# Designing a nanobody against a MarR family regulator

The target is a MarR family transcriptional regulator from Enterobacterales.

Target sequence: MKALIGVMNEELIRKRILAIAKGEYKPQPDEPRVWFTSMIALAQVLSENNIDLLRMMDEQKPETMTELADLSGRKLSNLSATLKTLNRHGFVRLEKNGKNVKPIALFTDFEIKIEQDITERIMKACSKGNKAA

Starting nanobody: QVQLVESGGALVQPGGSLRLSCAASGFPLRDYLMSWYRQAPGKEREWVAAILDGGGDPSYEDSVKGRFTISRDDARNTVYLQMNSLKPEDTAVYYCARLDLNFFGTNFYWGQGTQVTVSS

Predicted starting complex, target first:
């Protein structure tokens, strides 16, 4: 499953989410719903190693954090921190199963967009103070 | 399970003050933009105030600027709306909301609302 990711500066991301909350902006179907403040910020979350981890999770379908640690060769504490970060950004779901947690990759493929027309839509909505329907 | 419970609504005289609370459960409040909305009888629900995750400046609808203050206590998982200098036109059901922007959609999670009545 492919994730559609946007990159634009923090100020614009903040304007976008506030405009949505106010009802002044409605995201179009072609827009990313998840946004990062920079390519560097995105790469720190979607490193090559973390993309490999997501693909391993999708292929091997480990039932527990300990099983994933064994499969990936990662220390459990580092793995837990990584999965918490991936979960916060929506790339992983963590399912509680009794006392265990099952880590589930939600995406294995990624499309990254940096689009001036989306930026212009946001600025137009914010400058006019339009009320969305 | 995501749950938002508003409280603090009351009948108050013009010029009075109220503090609304929104207790969140089932998620860590610190990760989310939180908002207050209100709905007067016969009107559509309107945005009142928002507070960003990560400590950004609050935002307010023009008619409440200077009178209302939104705040958050992430340790107690609670959002507040301090309402001062209340006017009859502030009469509404006040709702707390969590805005979700994730890969699967734009979703609002609403509380049940709390009634604020400003009347002599």
């Amino acid at each position: 499953m492919k994730a559609l990711i946007g990159v634009m500066n923090e100020e614009l991301i903040r304007k976008r989410i506030l405009a949505i909350a106010k009802g002044e902006y409605k995201p179009q179907p072609d827009e990313p719903r998840v946004w990062f403040t920079s390519m560097i910020a995105l790469a720190q979350v979607l490193s090559e190693n973390n993309i490999d981890l997501l693909r391993m999770m999708d292929e091997q379908k480990p039932e527990t954090m300990t099983e994933l640690a064994d499969l990936s060769g990662r220390k459990l504490s580092n793995l837990s921190a990584t999965l918490k970060t991936l979960n916060r950004h929506g790339f992983v779901r963590l399912e509680k199963n009794g006392k265990n947690v099952k880590p589930i990759a939600l995406f294995t493929d990624f499309e990254i967009k940096i689009e001036q027309d989306i930026t212009e839509r946001i600025m137009k909505a914010c400058s006019k103070g339009n009320k969305a329907a | 399970q995501v749950q938002l419970v508003e409280s603090g609504g009351a009948l108050v005289q013009p010029g009075g003050s109220l503090r609304l609370s929104c207790a969140a459960s089932g998620f860590p409040l610190r990760d989310y933009l939180m908002s207050w909305y209100r709905q007067a009888p016969g009107k559509e629900r309107e945005w009142v105030a928002a507070i960003l995750d990560g400590g950004g400046d609050p935002s307010y609808e023009d008619s409440v600027k200077g009178r209302f203050t939104i705040s958050r206590d992430d340790a107690r998982n609670t959002v507040y709306l301090q309402m001062n200098s209340l006017k009859p036109e502030d009469t509404a059901v006040y709702y707390c909301a969590r805005l979700d922007l994730n890969f699967f959609g734009t979703n609002f999670y609403w509380g049940q609302g709390t009634q604020v009545t400003v009347s002599s």

All structures and effects on binding here are computed, and none has been tested by experiment.

## 1. F104Y+F108I

The starting nanobody is our template, the best design so far. In its CDR3, F104 rests on target L106 and F107, while F108 grazes target I20 and A21. What happens if the first gains a hydroxyl and the second loses its ring?

Prediction: The mutant is expected to bind worse. The pose shifts, and Y104 settles against target P27, P29, E31 and R33, hydrogen-bonding to the P29 and E31 backbone. These bonds apparently cannot make up for losses elsewhere: binder L101 leaves target I20, and binder F103 leaves target A3 and I5.

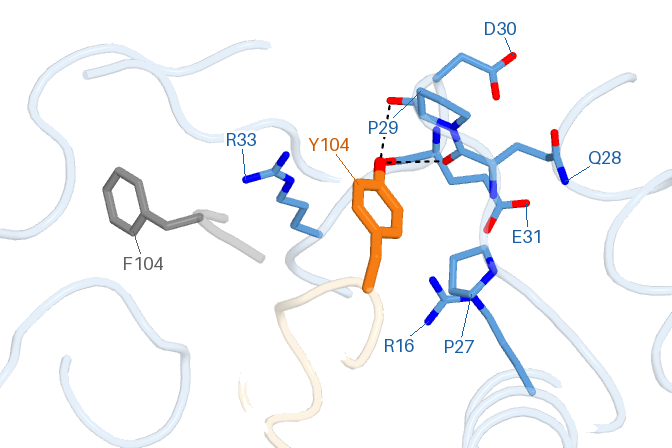
F104Y near target P27, P29, E31 and R33, with the old side chain gray, the new one orange and target residues blue. Each close-up shows one of several predicted models, with close polar atoms joined by dashes; the text goes by what most predictions agree on, which may be fewer bonds.

## 2. F103V

The template's F103, in CDR3, lies against a largely nonpolar patch of target A3, I5, V34, G90, F91 and F107. Can a small hydrophobic residue do the same job?

Prediction: Valine is predicted to destabilize the complex. It touches only target V34, G90 and F107, probably because it is too short to span the patch.

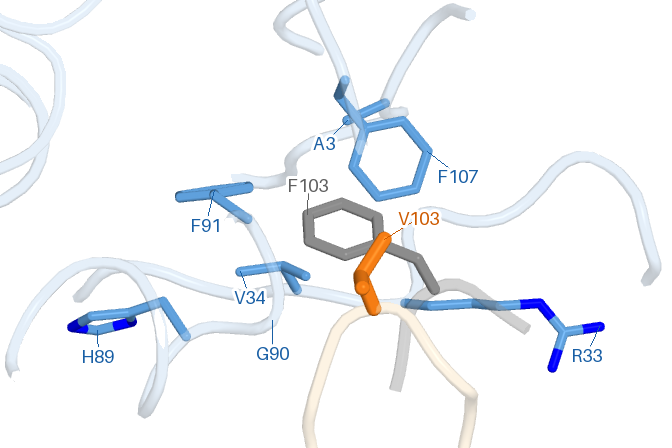
F103V among target A3, V34, G90, F91 and F107.

## 3. F104W+G105S

Binder F104 contacts target L106 and F107, and its neighbor G105 brushes target R33. What comes of enlarging both?

Prediction: The pair is expected to hurt. In a shifted pose, W104 lies on target R33 and S105 has no lasting contact. Binder D53 gains a salt bridge to target R14, but binder F103 loses target A3, I5 and V34. Either the larger ring or the loss of glycine's flexibility could be unseating the loop.

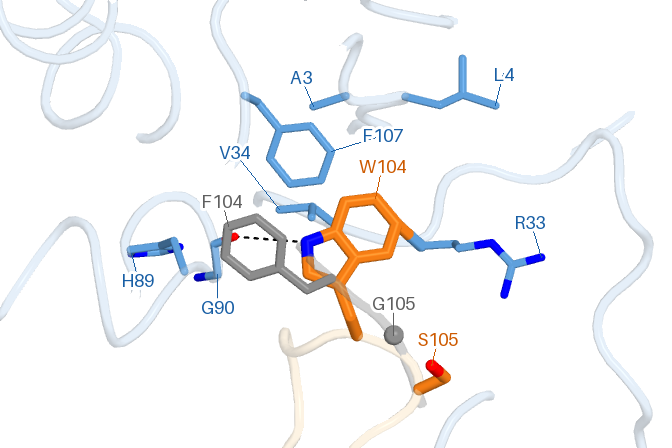
F104W+G105S near target R33, V34 and F107, with the binders overlaid.

## 4. F104L

Is a nonpolar side chain enough where binder F104 meets target L106 and F107, or does the ring matter?

Prediction: By the model, the leucine mutant is less likely to bind. L104 moves to target R33, and a new contact between binder D31 and target R88 does not compensate. All three replacements leave the original site, suggesting that it suits phenylalanine's particular shape.

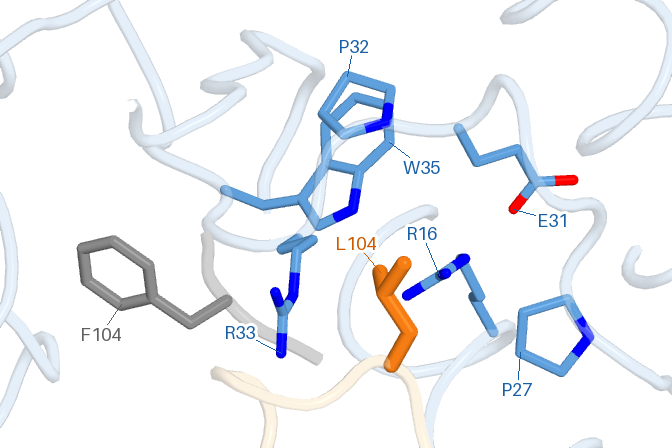
F104L near target P27, E31 and R33, with the binders overlaid.

## 5. L99G

L99, in the binder's CDR3, sits against I17, I20 and A21 on a target helix. What if its side chain is removed?

Prediction: This mutant is predicted to bind far worse, and the model cannot place it reliably. Leucine probably provides an essential hydrophobic contact with the helix, and glycine may also loosen the loop.

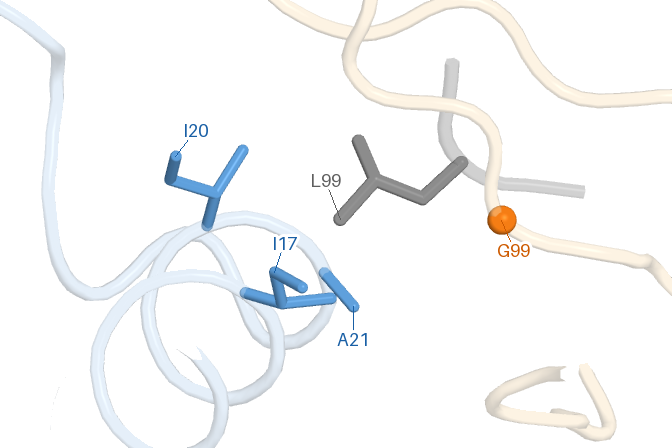
L99G beside target I17, I20 and A21.

## 6. A50V+F103W

Binder A50, in CDR2, only just reaches target L18, while binder F103 covers the patch around target V34 and F107. How does the interface take extra bulk at both places?

Prediction: The edits are expected to hurt badly. No dependable pose emerges, so contacts cannot explain the result. Crowding is plausible, but neither edit can be singled out.

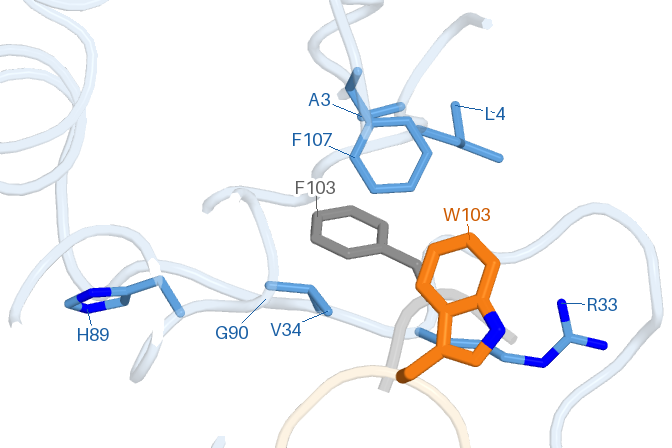
F103W laid onto the template's pose, near target A3, V34 and F107.

## 7. N102Q

In CDR3, binder N102 lightly touches target R33 and V34. Does lengthening its side chain by one carbon matter?

Prediction: The edit is predicted to destabilize the complex. Q102 skims target R33, H89 and G90, and binder D31 gains a salt bridge to target R88. However, binder F103 loses target A3, I5 and V34, so position 102 may matter through how it seats its neighbor.

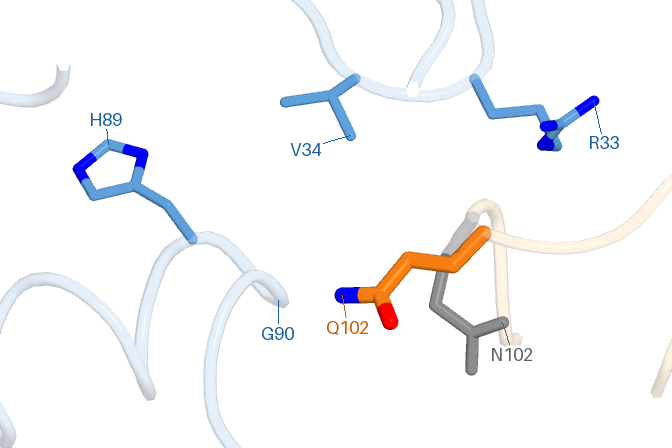
N102Q beside target R33, V34, H89 and G90.

## 8. R30S+L99D

Binder R30, in CDR1, has no consistent target contact, and binder L99 lies on target I17, I20 and A21. What do serine and aspartate do in their places?

Prediction: Binding becomes much less likely, by the model, which finds no reliable pose. The edits are not separated, but L99G points suspicion at position 99: burying a charge against a nonpolar helix face is usually costly.

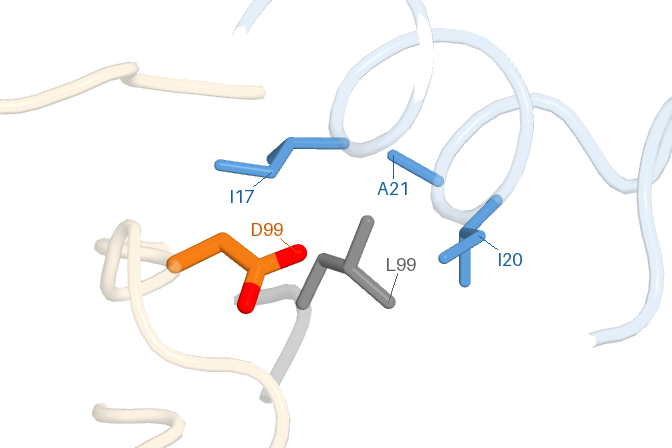
L99D beside target I17, I20 and A21.

## 9. L52F

L52, in the binder's CDR2, leans on target R14. How does an aromatic ring fare here?

Prediction: Phenylalanine is predicted to stabilize the complex, and this mutant becomes the template. F52 keeps target R14 and also reaches I17 and L18, a turn along the helix. The broader ring likely buries more nonpolar surface.

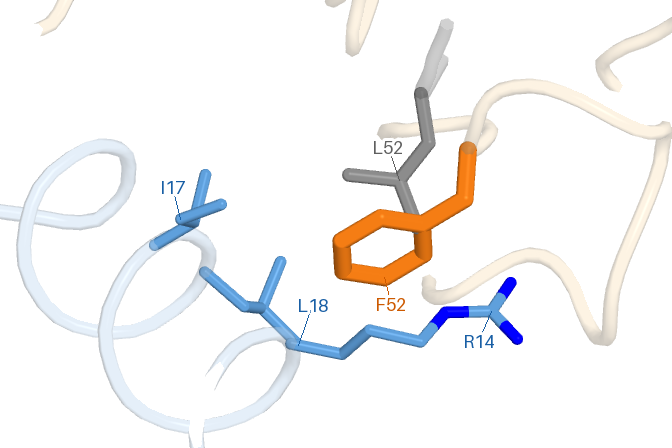
L52F beside target R14, I17 and L18.

## 10. F52E

Binder F52 now touches target R14, I17 and L18. Would a negative charge near that arginine serve better than the ring?

Prediction: Glutamate is expected to hurt greatly, so the template keeps F52. E52 makes only glancing contact with target R14 and L18. Binder D53 gains a salt bridge to R14, and binder L33 and L99 gain contacts with target L18 and I17, respectively. Losing the ring's packing seems to outweigh these gains.

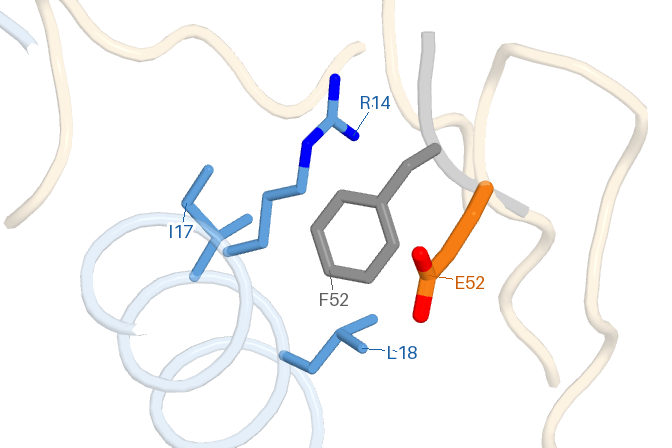
F52E beside target R14, I17 and L18.

## 11. F52D+N102E

With binder F52 on target R14, I17 and L18, and binder N102 brushing target R33 and V34, each has an arginine nearby. What if both become acidic?

Prediction: The mutant is predicted to bind far worse. There is no trustworthy pose to read contacts from. The result echoes F52E and fits a need for nonpolar bulk at 52, though N102E may contribute.

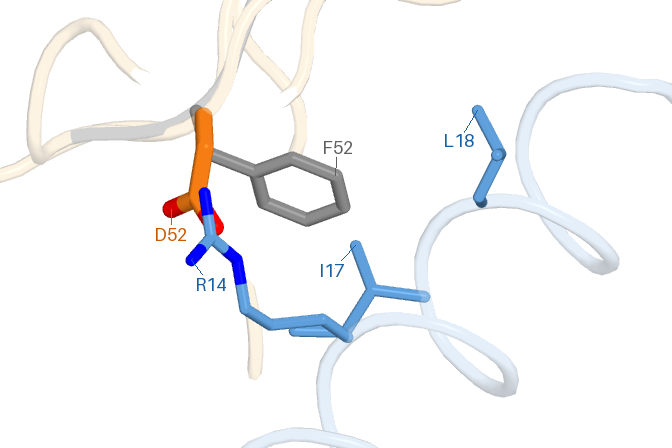
F52D laid onto the template's pose, beside target R14, I17 and L18.

## 12. F52E+F103L

Binder F52 covers target R14, I17 and L18, and binder F103 covers the patch around target V34 and F107. What follows when glutamate and leucine replace these rings?

Prediction: Together they are predicted to destabilize the complex severely. The pose shifts, and E52 forms a salt bridge with target R14, but L103 merely grazes target R33, R88, H89 and G90. Binder L101 loses target I20, and binder F104 loses target F107. A salt bridge seems a poor trade for so much hydrophobic packing.

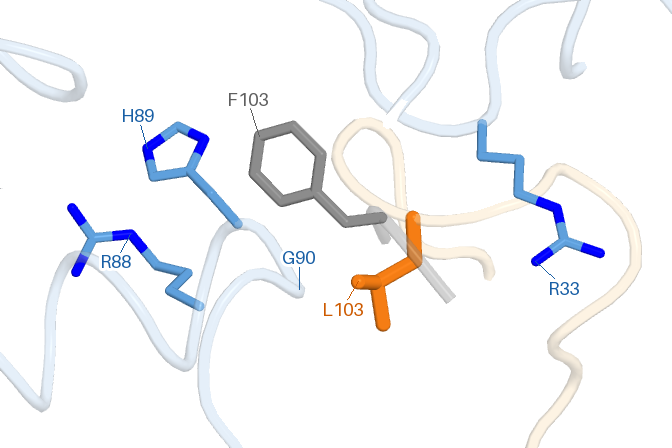
F103L near target R33, R88, H89 and G90, with the binders overlaid.

## 13. D57S+L101F+F103H+G105S

Binder D57 and G105 lightly touch target R14 and R33, respectively. Binder L101 rests on target I17 and I20, and binder F103 on its nonpolar patch. What is the net effect of changing all four?

Prediction: The model rates this mutant less likely to bind. F101 keeps the same partners, S105 still brushes target R33, and S57 has no lasting contact. H103 leaves the patch and only skims R33. Its polarity is a likely cause, though no edit is isolated.

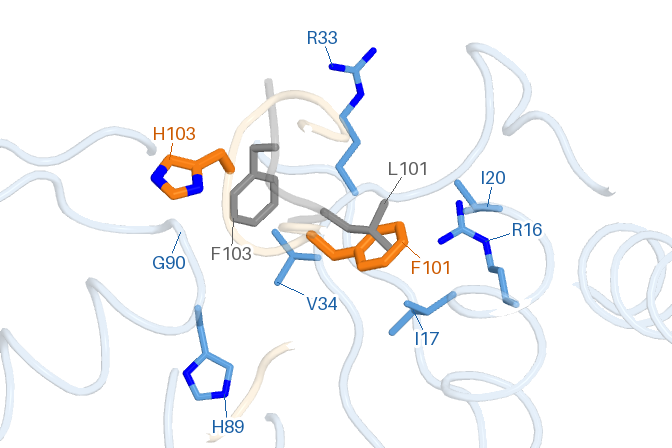
L101F+F103H near target I17, I20, R33 and V34.

## 14. F52Y+F103Y

Binder F52 meets target R14, I17 and L18, while binder F103 meets target A3, I5, V34, G90, F91 and F107. What does a hydroxyl on each ring do?

Prediction: Worse binding is expected. Y52 loses target I17. Y103 keeps target A3 and F107 but trades the rest for L4 and R33, hydrogen-bonding to the L4 backbone. Either hydroxyl may draw its ring away from nonpolar surface.

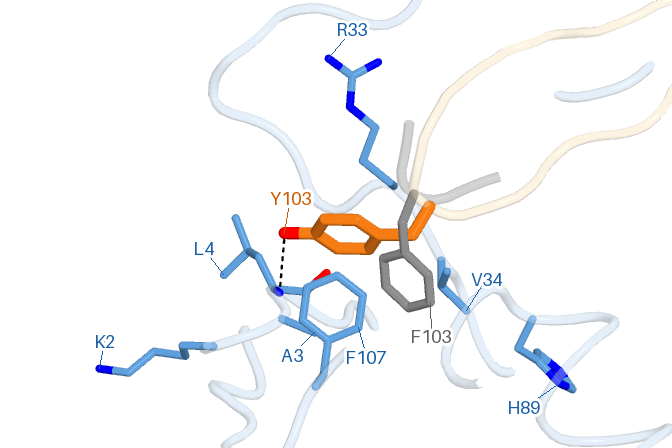
F103Y among target A3, L4, R33 and F107.

## 15. R30S+G55D

Neither R30 in the binder's CDR1 nor G55 in its CDR2 touches the target consistently. Does it matter if one loses a positive charge and the other gains a negative one?

Prediction: The pair is expected to help, and both edits join the template. D55 forms a salt bridge with target R14, binder L99 gains contact with target I17, and S30 stays out of the interface. The bridge is a plausible reason, since it comes without sacrificing F52, but R30S may share the credit.

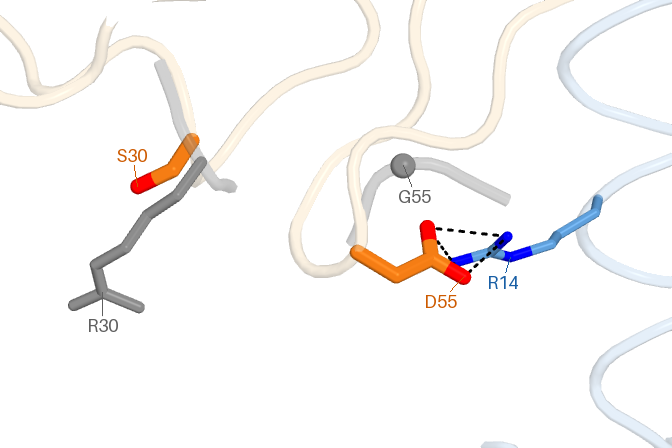
R30S+G55D, shown with target R14.

## 16. P28S+D53A+P58T+F103M

Binder P28 in CDR1 and P58 in CDR2 have no regular target partner. Binder D53 has a backbone hydrogen bond with target R14, and binder F103 occupies the nonpolar patch. How does a mutant of all four fare?

Prediction: It is predicted to bind better and becomes the template. M103 keeps target A3, V34, G90, F91 and F107 and adds backbone hydrogen bonds with R33 and H89. Binder Y32 now meets target R88, while binder N102 bonds to the R88 backbone and rests on target H89.

A53 only grazes target R14, S28 and T58 remain without partners, and binder F104 loses target F107. Flexible methionine may let CDR3 settle closer, but its share cannot be separated from the other edits.

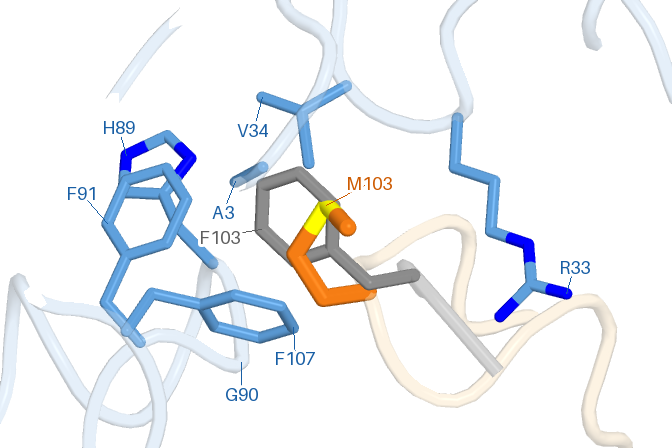
F103M among target A3, R33, V34, H89, G90, F91 and F107.

## What this target wants from a binder

The best design carries P28S+R30S+L52F+D53A+G55D+P58T+F103M. It is predicted to bind far better than the starting nanobody, with a confidently modeled interface.

Final sequence: QVQLVESGGALVQPGGSLRLSCAASGFSLSDYLMSWYRQAPGKEREWVAAIFAGDGDTSYEDSVKGRFTISRDDARNTVYLQMNSLKPEDTAVYYCARLDLNMFGTNFYWGQGTQVTVSS

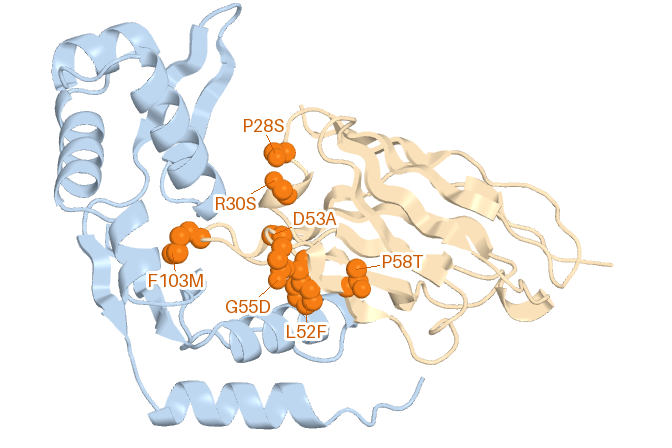
The final complex, with the target pale blue, the binder pale orange and side chains that differ from the start as orange spheres.

The predictions favor hydrophobic cover for the target helix from R14 to K22: phenylalanine at binder position 52 and leucine at 99, supported by binder L33, W47 and L101. Acidic residues suit the edge of this cover, where binder D55 and D57 pair with target R14. Elsewhere, binder D31 pairs with target R88.

On the patch around target V34, G90 and F107, the predictions favor a nonpolar side chain with reach at binder 103, either phenylalanine or, alongside its companion edits, methionine. They also favor keeping N102 and F104 on either side.

They disfavor stripping the side chain from binder 99, putting an acid at 52, shrinking 103 to valine, or replacing F104. Combined edits also cast doubt on a charge at 99 and on leucine or polar or oversized rings at 103. Across these mutants, new polar bonds appear to help only when the hydrophobic packing largely survives.